Side-chain replacements in a minibinder for a mobilization protein

The target was a mobilization protein from Betaproteobacteria.

Target sequence: MTNPALKMSPQERQQRSAEKRAAVLGFLASGEQWSTLTVLSELLRTSERNALRLLQKLNEEKLIKVDDRVLPHLRLKLYGITDHGLAVVGADVDMKAFAIGRTNPSFVQHHLESQLVRIRAEQTGWSNWTPGKVLFTDNSTRLKKLPDSLANRPDGRRVAVEIERFVKSPKRLTDVVGLHLQQIVAGKYDLVYYFTPHPEAQMRAFNKIQFVTMENQKVKLNDSHRARFKVFNLSEWKGEM

Starting binder: MEDRELIEKIIKDFARYLIEYGGVDKKEMDKFAEKLMKKYSSLDDVLDVKAEFKDFVEKNGGNTAPFIN

The two are predicted to dock like this:
Amino acid sequence: MTNPALKMSPQERQQRSAEKRAAVLGFLASGEQWSTLTVLSELLRTSERNALRLLQKLNEEKLIKVDDRVLPHLRLKLYGITDHGLAVVGADVDMKAFAIGRTNPSFVQHHLESQLVRIRAEQTGWSNWTPGKVLFTDNSTRLKKLPDSLANRPDGRRVAVEIERFVKSPKRLTDVVGLHLQQIVAGKYDLVYYFTPHPEAQMRAFNKIQFVTMENQKVKLNDSHRARFKVFNLSEWKGEM
Amino acid sequence: MEDRELIEKIIKDFARYLIEYGGVDKKEMDKFAEKLMKKYSSLDDVLDVKAEFKDFVEKNGGNTAPFIN
């Protein structure tokens, strides 16, 4: 026999629809600006078909708009929040609407990978996720090195998030490690999490660094410094601390 | 996972990424990636592999923006 818990009343369906609309618009209005069907279906924990139906309705209502010309060979559609969508959700005045034709295709995958990490983090109790472009406009943070994002772990520790496919050269990585450690000492955050499709290569690169520059001083890395950095497989991470 | 398997995975990932975002021909990139997988067998080679891909993209009229820094 059918399970009564699987059937929703018309009122329950309307409430769920409203919640999903708010989730999509809130996500886009929080600094993400735009996303794709696949990522938004993960945000909603629903099928791509169901997510697409919602996106089409939001587009008809002019709350989002579509750019399908950034990566046409991939048939990839970017769904982005409009000024009207921002106004409807009461977004911070500094949040920007999506601008058709202004997306650099070279950064699309990085943007989407960051969004997947964020979604998985927030679904497992992380909070205060703040994309780096939002941090840039917020003078109160005053970071010399902007991470891709900042977020709070479920236990309250603050994490700088880095999404990285191509391992940096030793010089560049050494500079970045030094800047992260300076900012940790300055109390801006506690840890740095690297998300990469190639965590073994990233770890090997970190392990080769013996010295960094902090406040114009050469500092030898010790275990306490190294413990501030964690590396995770981007596709396999599920939100674990 | 053995170093050879790891570097092969990286080479395949870079090739796929550059076909999608780097503006290079799939057939030529696949041939190049096969050559690199025979040439490199250590995870310590990852920066050399990255440089090989960047050079390939430049010489084949592709988009080097993915190699930002």

All structures and binding outcomes here came from computational prediction, not measurement.

The first candidate put serine in place of the binder's Ala65, and the predicted binding verdict was strongly unfavorable. This loop alanine had no consistent target contact, yet the variant could not be placed reliably. The contacts did not explain why.

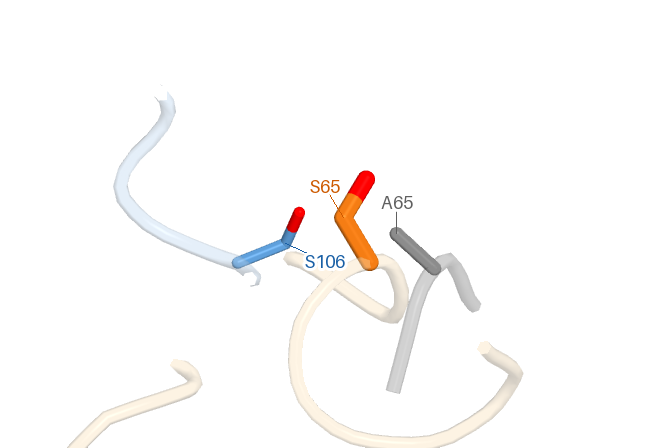
Serine in place of Ala65 near target Ser106, with the old side chain gray, the new orange and the target blue. Throughout, dashed lines are the polar contacts of just the one model drawn; a bond that most other predictions lack is treated as absent in the text.

Next came leucine in place of Phe14, serine in place of Ile19, tyrosine in place of Leu43 and phenylalanine in place of Leu47. Calculations indicated that they strongly disfavored complex formation. In helix 1, position 14 lost target Arg165. In helix 3, position 43 lost target Glu200, and neighboring Asp44 lost its salt bridge to target Arg204. These losses may have outweighed the new contacts.

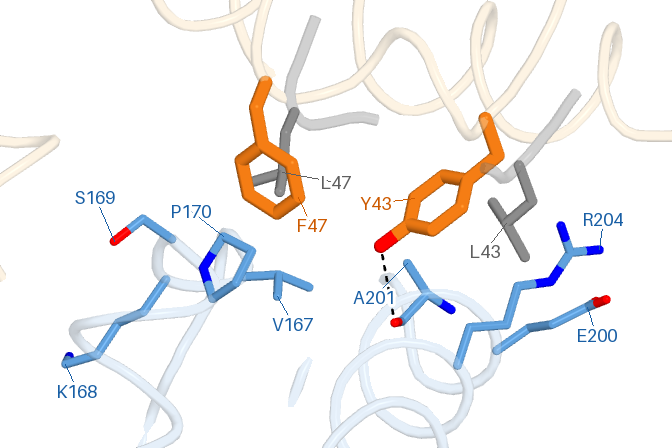
Phenylalanine in place of Leu47 and tyrosine in place of Leu43, with target Pro170 and Arg204.

With valine in place of Ile10, arginine in place of Phe14, phenylalanine in place of Tyr17 and methionine in place of Leu47, the binder was predicted to bind far less tightly than its parent, still the starting design. No dependable complex emerged. Phe14 had rested against target Arg165, so an arginine there might have been repelled.

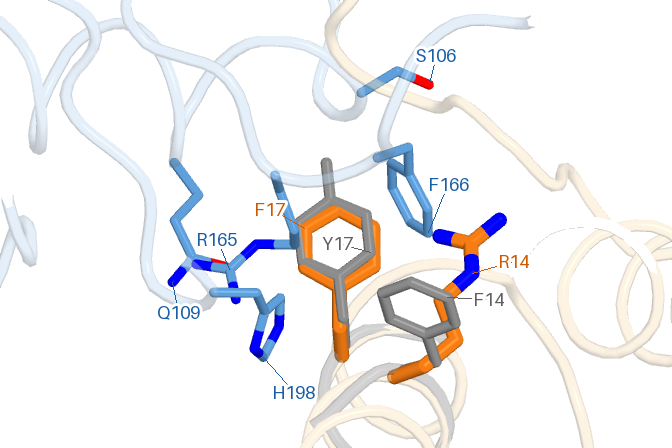
Phenylalanine in place of Tyr17 and arginine in place of Phe14, overlaid on the parent's pose beside target Arg165 and Phe166.

For glutamine in place of both Asp3 and Lys9, tyrosine in place of Arg16 and valine in place of Leu43, the computed verdict was strongly unfavorable. The binder's placement became uncertain, perhaps partly because glutamine could not keep Asp3's salt bridge to target Arg204.

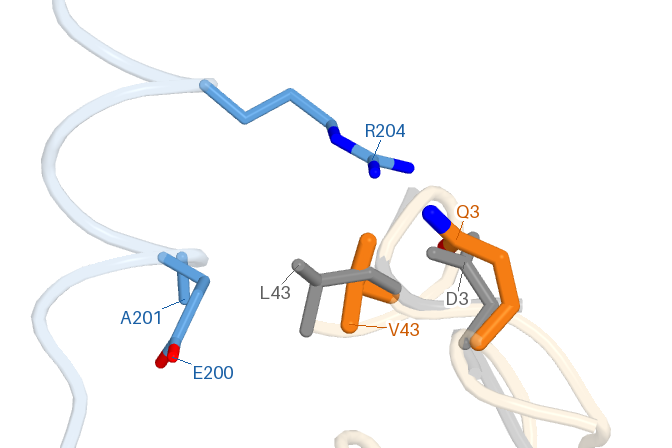
Valine in place of Leu43 and glutamine in place of Asp3, overlaid on the parent's pose beside target Arg204.

Histidine in place of Asn69 was calculated to disfavor complex formation strongly. The binder's last residue traded a backbone hydrogen bond with target Arg172 for simple packing, though that alone hardly explained so large a drop.

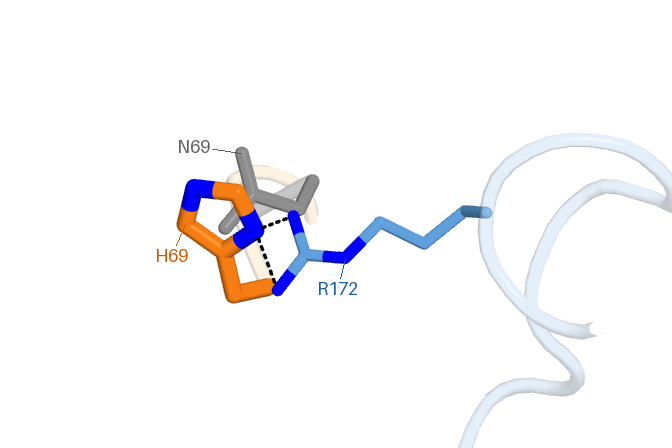
Histidine in place of Asn69, with target Arg172.

The candidate with only phenylalanine in place of Leu47 was predicted to bind more tightly, and became the parent. Like leucine, the ring lay against target Ser169 and Pro170, possibly covering that loop more fully. Binder Asn69 lost its hydrogen bond here too, suggesting the bond was dispensable.

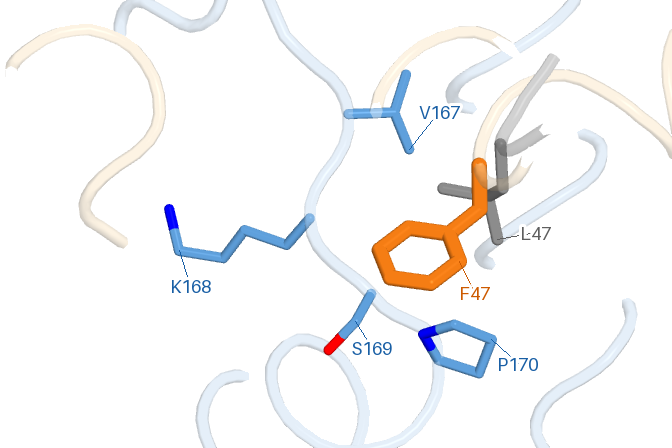
Phenylalanine in place of Leu47, with target Ser169 and Pro170.

For isoleucine in place of Phe47 and glutamine in place of Lys50, the predicted verdict was favorable, and both were carried forward. The branched isoleucine kept target Pro170 and exchanged Ser169 for Val167, plausibly a better hydrophobic match. Gln50 preserved lysine's contact with target Phe166 and its hydrogen bond to the Val167 backbone, without the charge. Binder Phe14 also reached target His198. Neither replacement could be credited alone.

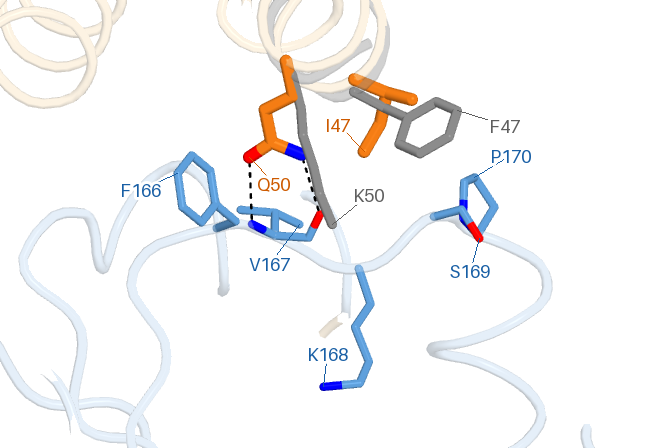
Isoleucine in place of Phe47 and glutamine in place of Lys50, with target Phe166, Val167 and Pro170.

On this parent, histidine in place of Asn69 was calculated to be neutral, and was not kept. Asparagine had only grazed target Phe107 and Lys168, and histidine merely brushed Lys168 and Arg172. The replacement's effect evidently depended on its background.

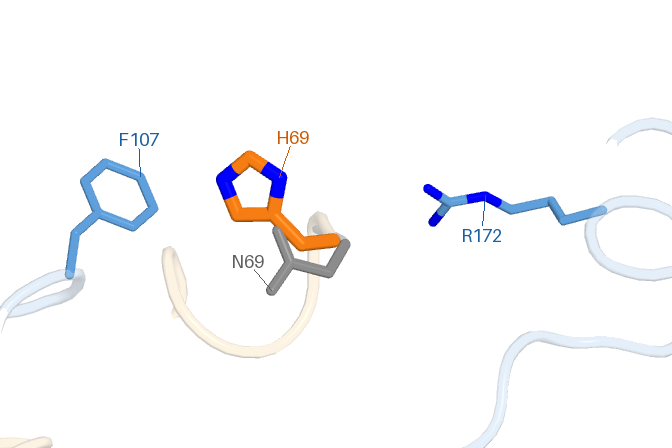
Histidine in place of Asn69, with target Phe107 and Arg172.

A candidate with tyrosine in place of Phe14, aspartate in place of Glu20, phenylalanine in place of Tyr21 and glycine in place of Asp44 was expected to bind about as tightly as the parent, which stayed. The conservative helix 1 replacements retained most contacts. Glycine gave up salt bridges to target Arg204 and Lys208, so these were either inessential or compensated.

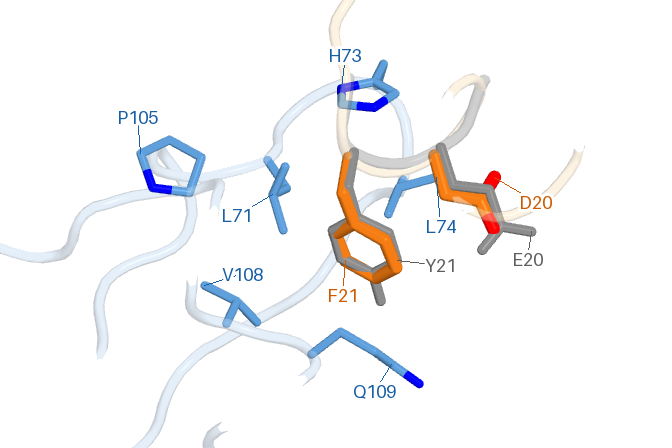
Phenylalanine in place of Tyr21 and aspartate in place of Glu20, with target Leu71, His73 and Leu74.

For serine in place of Tyr21, arginine in place of Ser42, glycine in place of Asp44 and leucine in place of Phe67, the modelled verdict was strongly unfavorable. Tyr21 had covered target Leu71, Leu74, Val108 and Gln109, a largely hydrophobic patch that serine scarcely reached. Since Gly44 had just been tolerated, losing this ring seemed the likelier cause.

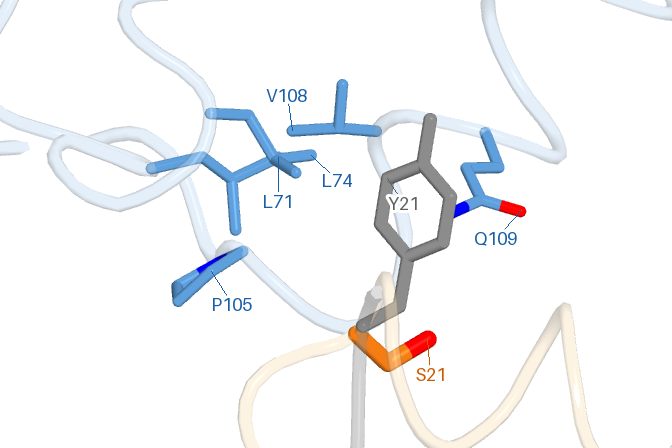
Serine in place of Tyr21, with target Leu71, Leu74, Val108 and Gln109.

Isoleucine in place of Leu6, valine in place of Phe14, arginine in place of Glu20 and glutamate in place of Leu43 together strongly disfavored the computed complex. Glu43 gained a salt bridge to target Arg204 but lost Glu200 and Ala201, while Val14 retained only target Phe166. The new charge pair apparently could not repay the lost packing.

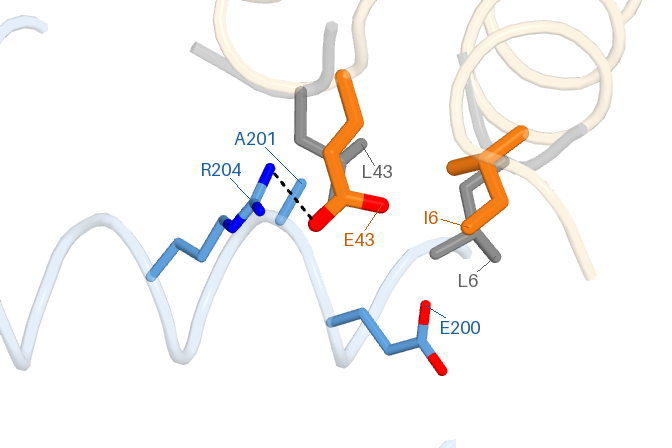
Glutamate in place of Leu43 and isoleucine in place of Leu6, with target Glu200, Ala201 and Arg204.

With glutamine in place of Phe14 and aspartate in place of Glu20, predicted binding roughly matched that of the parent, which was retained. Asp20 kept glutamate's contacts. Gln14 also retained only target Phe166, so fewer contacts at this position could not alone explain the earlier setbacks.

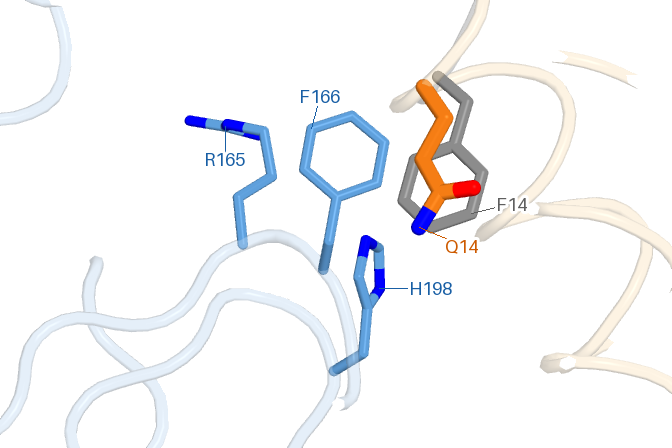
Glutamine in place of Phe14, with target Arg165, Phe166 and His198.

For valine in place of Ile10, methionine in place of both Phe14 and Ile47, and phenylalanine in place of Leu43, the predicted verdict was strongly unfavorable. Met47 left target Val167 and Pro170 for Ser169, Phe43 exchanged target Glu200 for Lys208, and binder Asp44 lost its bridge to target Arg204. Helix 3 may have seated poorly with these shapes.

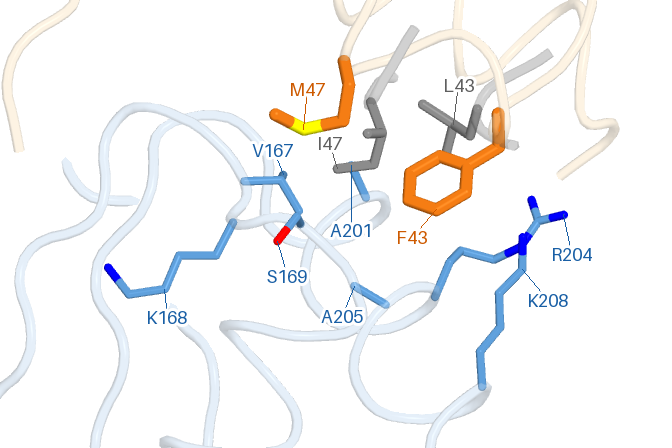
Phenylalanine in place of Leu43 and methionine in place of Ile47, with target Val167, Ser169 and Arg204.

Asparagine in place of Leu6 and serine in place of Asp13 were calculated to disfavor binding strongly. Asn6 hardly reached target Glu200, which leucine had leaned against. Ser13 still hydrogen-bonded to target His198 but, being uncharged, lost the salt bridge to Arg165, plausibly an important anchor.

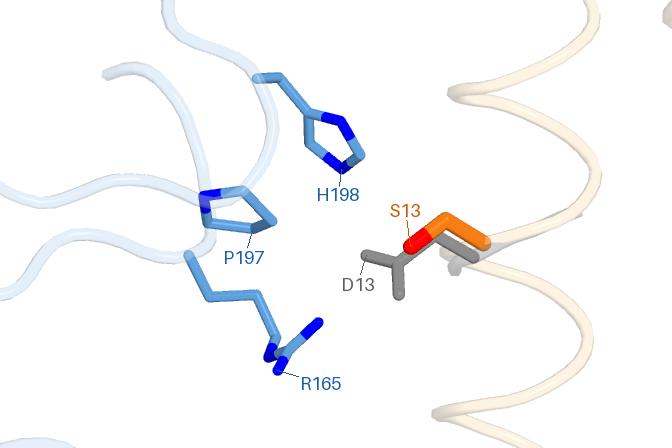
Serine in place of Asp13, with target Arg165 and His198.

The candidate with valine in place of Ile10, aspartate in place of Glu20, methionine in place of Phe67 and histidine in place of Asn69 was predicted to bind more tightly than the parent, and all four were kept. The first three preserved their contacts, while His69 now settled against target Phe107 and His110. That ring packing may have helped, although no variant isolated it in this background.

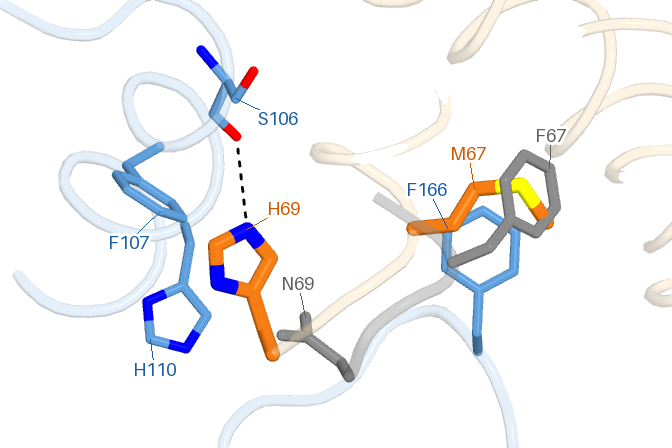
Histidine in place of Asn69 and methionine in place of Phe67, with target Phe107, His110 and Phe166.

This candidate, which also inherited Ile47 and Gln50, was the best overall, with a confidently modelled interface and far better predicted binding than the start.

Final binder: MEDRELIEKVIKDFARYLIDYGGVDKKEMDKFAEKLMKKYSSLDDVIDVQAEFKDFVEKNGGNTAPMIH

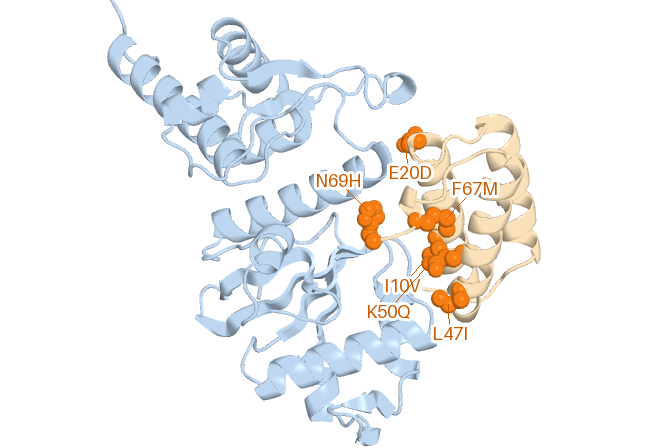
The final complex, with the target pale blue, the binder pale orange and the replaced side chains as orange spheres.

On the binder's helix 1, the predictions favor aspartate at 13 opposite target Arg165, Tyr17 against target Phe166, and an aromatic ring at 21 over target Leu71 and Leu74. On helix 3, they favor leucine at 43 beside target Ala201 and Arg204, isoleucine at 47 against target Val167, and a hydrogen-bond donor at 50. The binder's tail accommodates methionine at 67 and, depending on background, histidine at 69. They argue against small polar residues at 6, 13 and 21 and against replacing Leu43, although those warnings all rest on combined replacements.